# Side-chain changes in a minibinder against a YgiT-type zinc finger protein

A phenylalanine was the only aromatic residue at the binding site of the target, a bacterial YgiT-type zinc finger protein. It lay among leucines and basic residues on a helical surface, beside an exposed strand.

Target sequence: MPKKTKSSKPAACGSCGGTDLVRRITTYPVMLTGDLEGRQIDVGRVALHQCRACGHMMPTPAGQAKVDRLVERGIELFRDLGGPRPPAGA

Starting binder, 63 residues: QIYYAKNERELKEALKKGKRVPALDPNGFAERILSEEELEKIDYIFGFDKKSGRRYFMAFPKQ

Folding the sequences together gives this model.
Amino acid sequence: MPKKTKSSKPAACGSCGGTDLVRRITTYPVMLTGDLEGRQIDVGRVALHQCRACGHMMPTPAGQAKVDRLVERGIELFRDLGGPRPPAGA
Amino acid sequence: QIYYAKNERELKEALKKGKRVPALDPNGFAERILSEEELEKIDYIFGFDKKSGRRYFMAFPKQ
Repeated sequence: MPKKTKSSKPAACGSCGGTDLVRRITTYPVMLTGDLEGRQIDVGRVALHQCRACGHMMPTPAGQAKVDRLVERGIELFRDLGGPRPPAGA
Repeated sequence: QIYYAKNERELKEALKKGKRVPALDPNGFAERILSEEELEKIDYIFGFDKKSGRRYFMAFPKQ
């Protein structure tokens, strides 16, 4: 029987190629683009691996699902609240 | 539910009452003033709008 492989850990950092990766639960920043460029959403308590060499963060599959869900909610917030809204009647 | 807080007191009140308040300092704000138990009950994000310089805290019950 081949060995069972259960790793959700990436083999190497996607930014620098280093292999010294640490599992963490921490804030994950997402920069928005397009019509929301200049806005950022920091998602709290995301499960991820972080490269000790360069600091690059790589969410686990569960962490990425949380990021996707909450970023969608944050985008809705920015579109509802946006920048200054016109006075009533605009 | 959307919550925006200016300080620690308002964050805790907003989480309890569902009030909307603006956040003033998102860097570690929720983690500084909420216990691990309280944080386990919500999903949350911080928003930053570079153009206005405003910061926002939004929490969702995990319910």

The binder's second strand paired with the target strand through backbone hydrogen bonds, while its third strand faced the helical surface. All structures and binding outcomes described here were predicted by computer, and none was measured experimentally. Each round modified the parent sequence, meaning the best design up to that point.

## Round 1: D43I and K50I

Binder Asp43, on the second strand, formed salt bridges with target Lys66 and Arg69 and lay against Leu70. Binder Lys50, in the following loop, made a backbone hydrogen bond with target Gly38. Together, D43I and K50I produced much weaker predicted binding and were dropped. No reliable complex was obtained. Loss of the salt bridges was a plausible cause, but the two effects could not be separated.

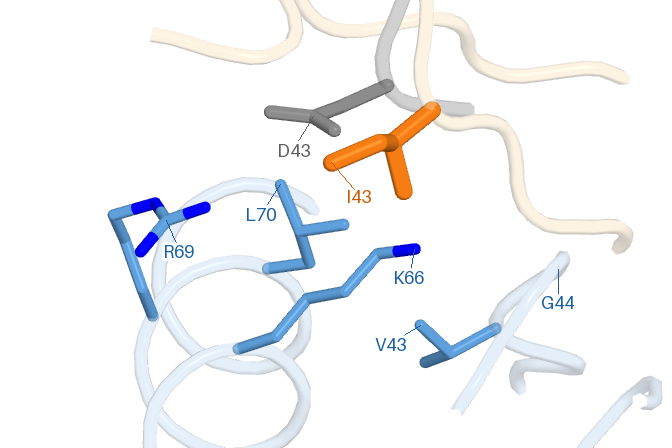
D43I with target Lys66, Arg69 and Leu70, showing the old side chain in gray, the new one in orange and target residues in blue. Each close-up shows one of several predicted models, with close polar atoms joined by dashes; the description keeps to bonds found in a majority of the models.

## Round 2: K51H

Binder Lys51, a loop residue, only grazed target Glu37 and Gly38. K51H was predicted to have essentially no effect and was not kept. Histidine brushed the same residues and Arg39, suggesting a peripheral position where neither side chain contributed much.

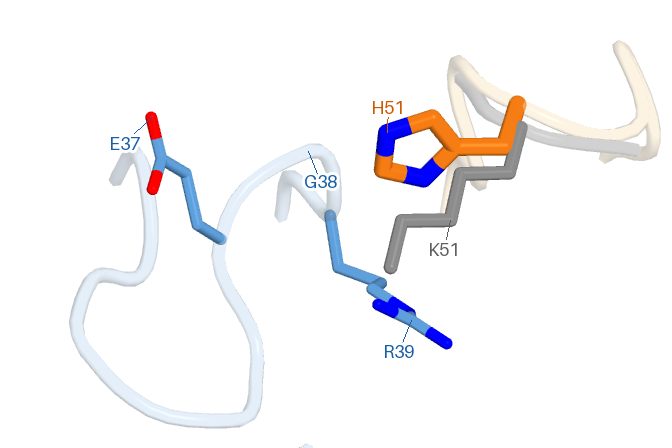
K51H with target Glu37, Gly38 and Arg39.

## Round 3: E31K

Glu31, in the binder's second helix, had no persistent contact with the target. Compared with the parent sequence, E31K gave roughly equivalent predicted binding and was set aside. Lysine found no partner either, so the charge reversal was probably too distant to matter.

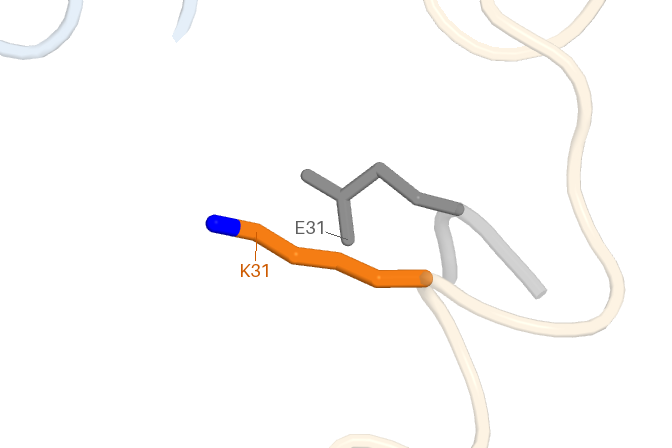
E31K, with the old binder overlaid on the new pose and no target residue near enough to draw.

## Round 4: I45K

Binder Ile45, on the second strand, nestled against target Ile41, Val43 and Leu70. I45K produced far weaker predicted binding and was discarded. The binder could no longer be placed with confidence, probably because a charged amine is costly to bury among hydrophobic side chains.

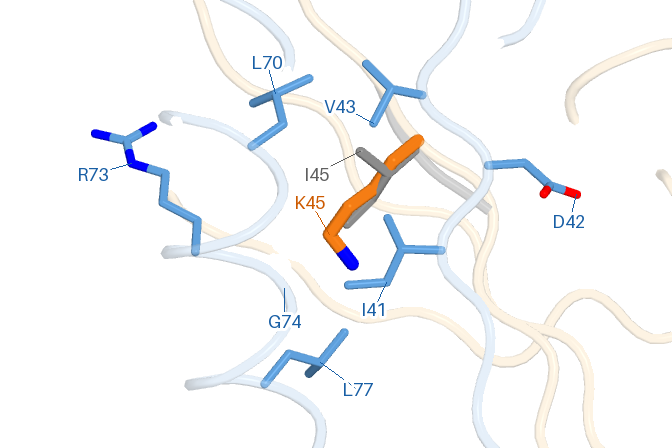
I45K with target Ile41, Val43, Leu70 and their neighbors.

## Round 5: I45F and F48I

Binder Ile45 occupied the patch formed by target Ile41, Val43 and Leu70, while Phe48, farther along the binder strand, made a backbone hydrogen bond with target Gln40. The combination of I45F and F48I was predicted to be favorable and became the parent sequence.

Phe45 retained target Ile41 and Leu70, left Val43, and reached Arg73, Gly74 and Leu77. Ile48 kept the backbone bond and rested against Gln40, which also gained a hydrogen bond from binder Lys50. The ring may have better spanned the gap between the target's strand and helix, and β-branched isoleucine suits a strand, but neither change could be credited alone.

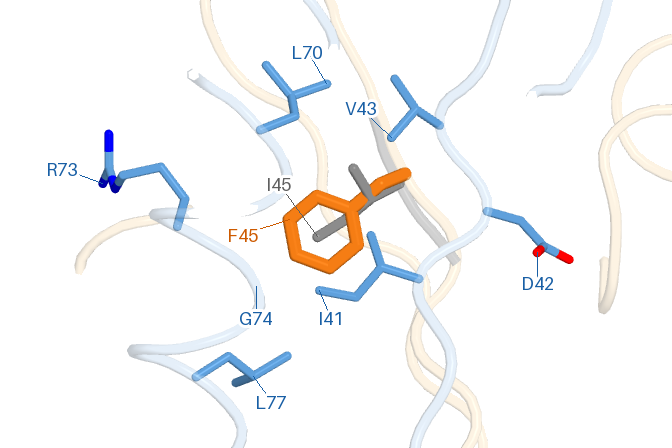
I45F with target Ile41, Leu70, Arg73, Gly74 and Leu77.

## Round 6: K50Q

Binder Lys50 now touched and hydrogen-bonded to both Gly38 and Gln40 of the target. Relative to the parent sequence, K50Q gave looser predicted binding and was rejected. Glutamine preserved the hydrogen bonds but no longer lay snugly against Gln40, and the backbone bonds from binder Leu39 and Ile42 to target Arg45 disappeared. Lysine's longer aliphatic stem may have seated this loop better.

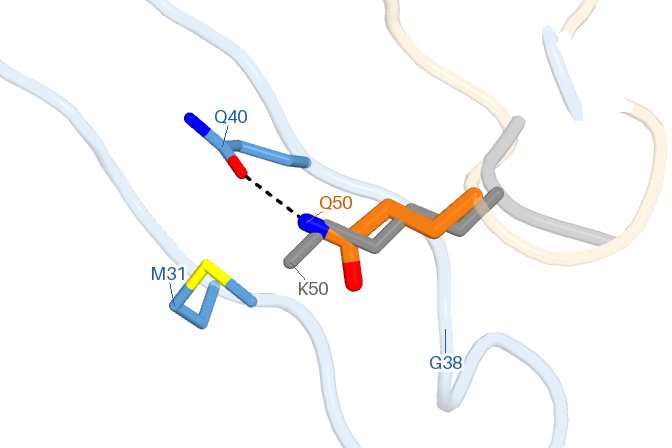
K50Q with target Met31, Gly38 and Gln40.

## Round 7: F45W

Binder Phe45 sat between target Ile41 and the helical residues Leu70, Arg73, Gly74 and Leu77. F45W produced much weaker predicted binding and was not retained. No dependable pose emerged. Tryptophan is also aromatic, so its larger ring system probably exceeded the available space.

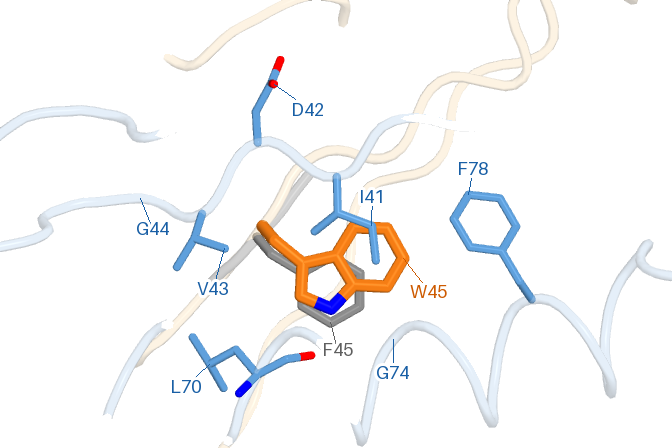
F45W with target Ile41, Val43, Leu70, Gly74 and Phe78.

## Round 8: D43Q

Binder Asp43 still paired with target Lys66 and Arg69, next to Leu70. D43Q was predicted to be strongly unfavorable and was dropped. The arrangement of the complex became uncertain. Glutamine is polar but, like the isoleucine tried earlier, uncharged, which pointed to a need for negative charge opposite these basic residues.

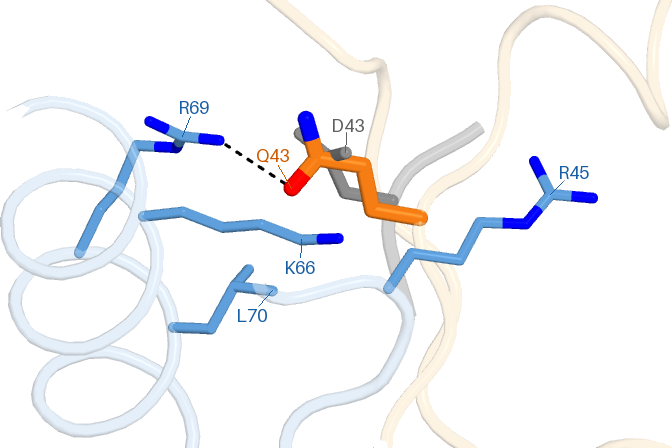
D43Q with target Arg45, Lys66, Arg69 and Leu70.

## Round 9: F60K

Phe60, on the binder's third strand, leaned against target Leu70 and Arg73. Compared with the parent sequence, F60K gave far looser predicted binding and was discarded. It yielded no trustworthy pose. Lysine likely removed hydrophobic cover from Leu70 while bringing a positive charge close to Arg73.

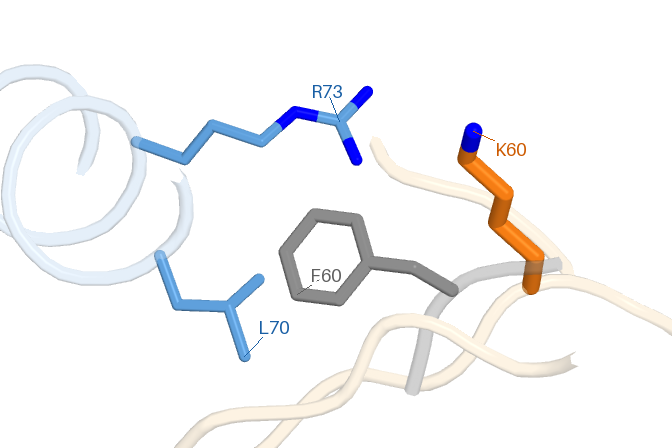
F60K with target Leu70 and Arg73.

## Round 10: F45I and I48Y

Binder Phe45 bridged target Ile41 and the helix, and binder Ile48 lay against target Gln40. F45I with I48Y produced weaker predicted binding, so the parent sequence stood.

Ile45 returned to target Ile41, Val43 and Leu70, while Tyr48 kept only the backbone bond to Gln40. Binder Ile2 picked up target Leu77, but hydrogen bonds to target Thr27 and Arg45 were lost. The result was consistent with round 5, although it again left the two positions unseparated.

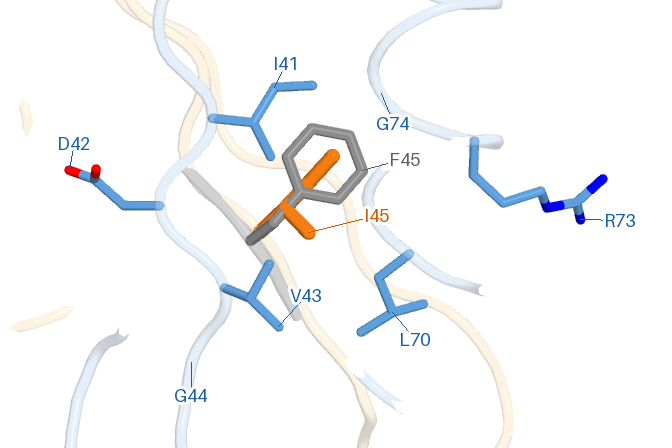
F45I with target Ile41, Val43, Leu70, Arg73 and Gly74.

## Round 11: P26E

Binder Pro26, in a loop, made only glancing contact with target Arg73. P26E was predicted to be unfavorable and was not adopted. Glutamate formed no lasting contact, and hydrogen bonds from binder Glu8 to target Thr27 and from binder Ile42 to target Arg45 vanished. Local contacts did not explain the result, though proline's rigidity may have supported the loop.

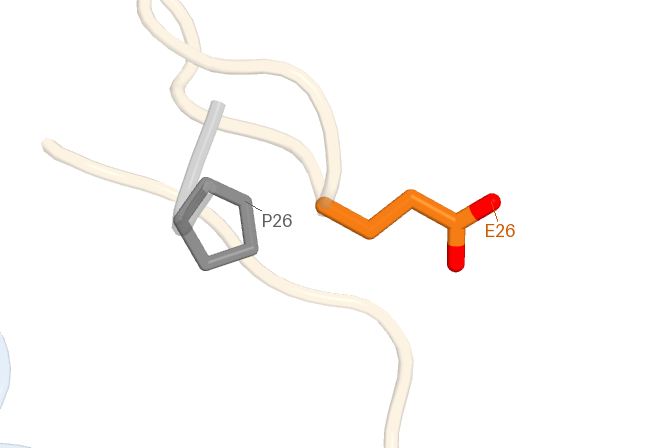
P26E, with the old binder superposed on the new pose and no target residue within drawing range.

## Round 12: D49I

Asp49, at the end of the binder's second strand, lay against target Arg39 in a salt bridge. Set against the parent sequence, D49I gave much looser predicted binding and was rejected. The complex could not be modelled reliably, presumably because isoleucine could not replace the charge pair securing this end of the strand.

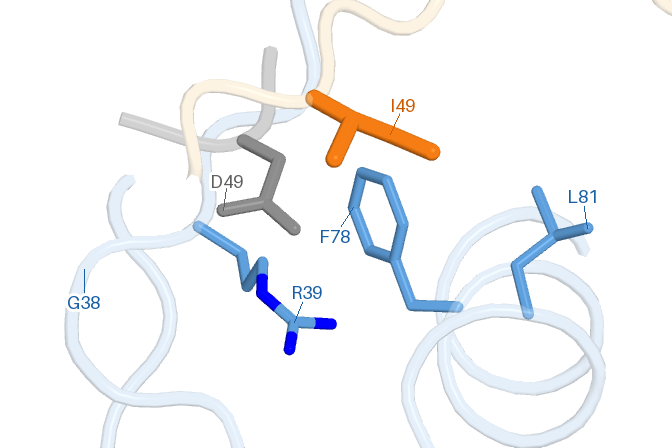
D49I with target Gly38, Arg39, Phe78 and Leu81.

## Round 13: Y44I and M58W

Binder Tyr44, on the second strand, made a backbone bond with target Gly44 and covered both it and Arg45. Binder Met58, on the third strand, touched target Leu77. Y44I with M58W produced far weaker predicted binding, and neither was kept.

Trp58 spread across target Gly74, Leu77 and Phe78, whereas Ile44 retained only its backbone bond, and hydrogen bonds to target Thr27 and Arg45 were lost. Removal of the tyrosine ring, crowding by tryptophan, or both could have outweighed the added contact.

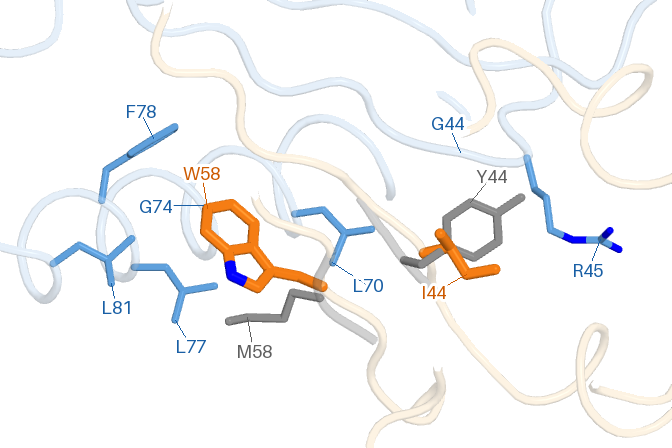
Y44I and M58W with target Gly44, Arg45, Gly74, Leu77 and Phe78.

## Round 14: Y44K

Binder Tyr44, lying over target Gly44 and Arg45, was next changed alone. Y44K was predicted to be highly unfavorable and was discarded. No well-defined complex resulted. A flat ring probably suited the exposed glycine and neighboring arginine in a way that neither lysine nor isoleucine could, and lysine may also have repelled Arg45.

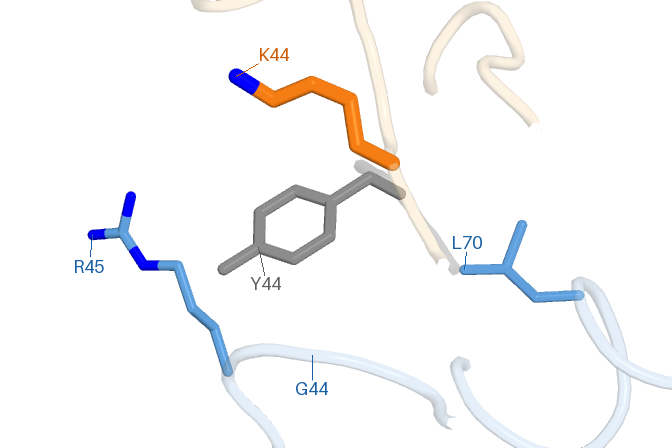
Y44K with target Gly44, Arg45 and Leu70.

## Round 15: I33V and G47S

Binder Ile33, in the second helix, had no stable target contact, and Gly47, on the second strand, just skimmed target Gln40 and Phe78. Relative to the parent sequence, I33V with G47S gave much looser predicted binding and was dropped.

Ser47 met Phe78 and hydrogen-bonded to the Gln40 backbone, while Val33 still lacked a partner. The binder shifted, losing hydrogen bonds to target Thr27 and Arg45. The hydroxyl may have disturbed the strand pairing, or valine may have loosened the binder's own fold.

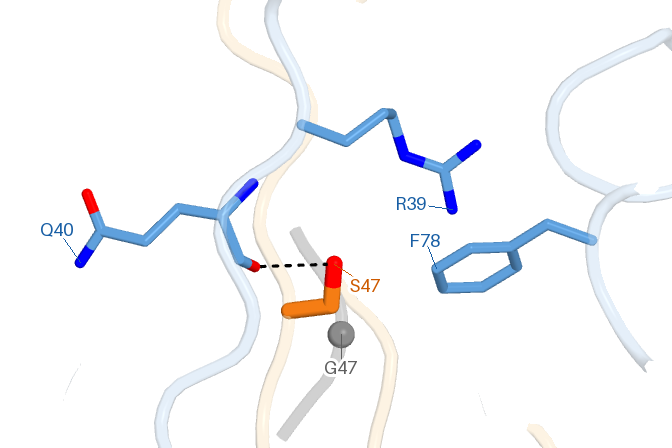
G47S with target Arg39, Gln40 and Phe78.

## Round 16: P22L

Pro22, on the binder's first strand, did not consistently reach the target. P22L produced tighter predicted binding and entered the parent sequence.

Leu22 contacted target Leu77, and binder Glu36 gained a salt bridge with target Arg45, although the hydrogen bond to Thr27 and the backbone bonds to Arg45 were lost. Those bonds were therefore unlikely to explain the earlier declines by themselves. Leucine probably extended the hydrophobic interface, and it may also have suited the strand better than proline.

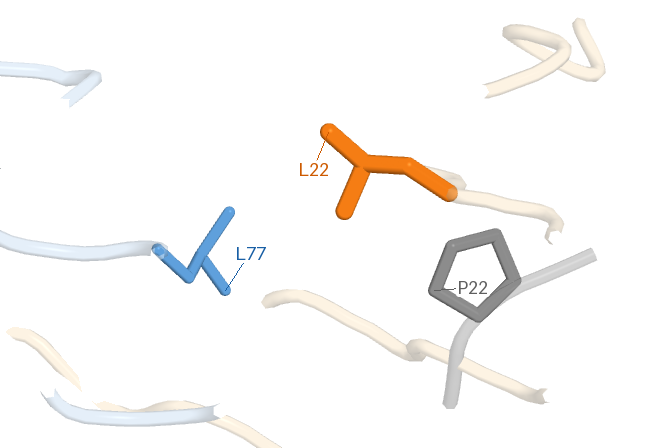
P22L with target Leu77, the old binder overlaid on the new pose.

## Round 17: G47A

Binder Gly47 had no side chain and only marginal contact with target Gln40 and Phe78. G47A was predicted to be favorable and was carried forward. Ala47 settled against Phe78, while binder Tyr56 lost its contact with that ring. The methyl group likely filled a small hydrophobic space without the hydrogen-bonding demands of serine's hydroxyl, and may have steadied the strand.

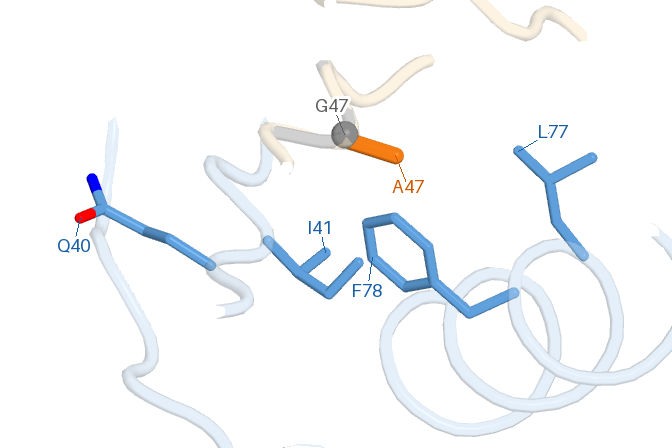
G47A with target Gln40, Ile41, Leu77 and Phe78.

## The design carrying P22L, I45F, G47A and F48I

The product of round 17 was the best design overall, with a confidently modelled interface and far better predicted binding than the starting binder.

Final sequence: QIYYAKNERELKEALKKGKRVLALDPNGFAERILSEEELEKIDYFFAIDKKSGRRYFMAFPKQ

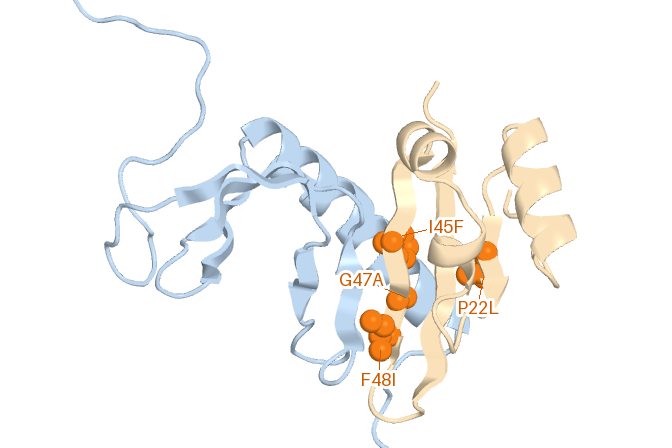
The whole final complex, with the target in pale blue, the binder in pale orange and side chains that differ from the start as orange spheres.

The predictions favored a binder strand paired with target Gln40, Asp42 and Gly44 and held by an acidic residue at each end: binder Asp43 opposite target Lys66 and Arg69, and binder Asp49 opposite target Arg39. They also favored binder Tyr44 over target Gly44 and Arg45, and binder Lys50 beside target Gln40.

Toward the target helix, they favored hydrophobic side chains of matched size. Binder Phe45, which helped in combination with Ile48, filled the space between target Ile41 and Leu70, and the small Ala47 fitted against target Phe78. Binder Leu22 and Met58 met target Leu77, while binder Phe60 covered target Leu70 and Arg73.

In the binder, the predictions argued against neutralizing either aspartate, placing lysine at position 44, 45 or 60, or enlarging position 45 to tryptophan, and less strongly against K50Q and P26E. Ser47 and Trp58 also warranted caution, although each was tested only alongside another change.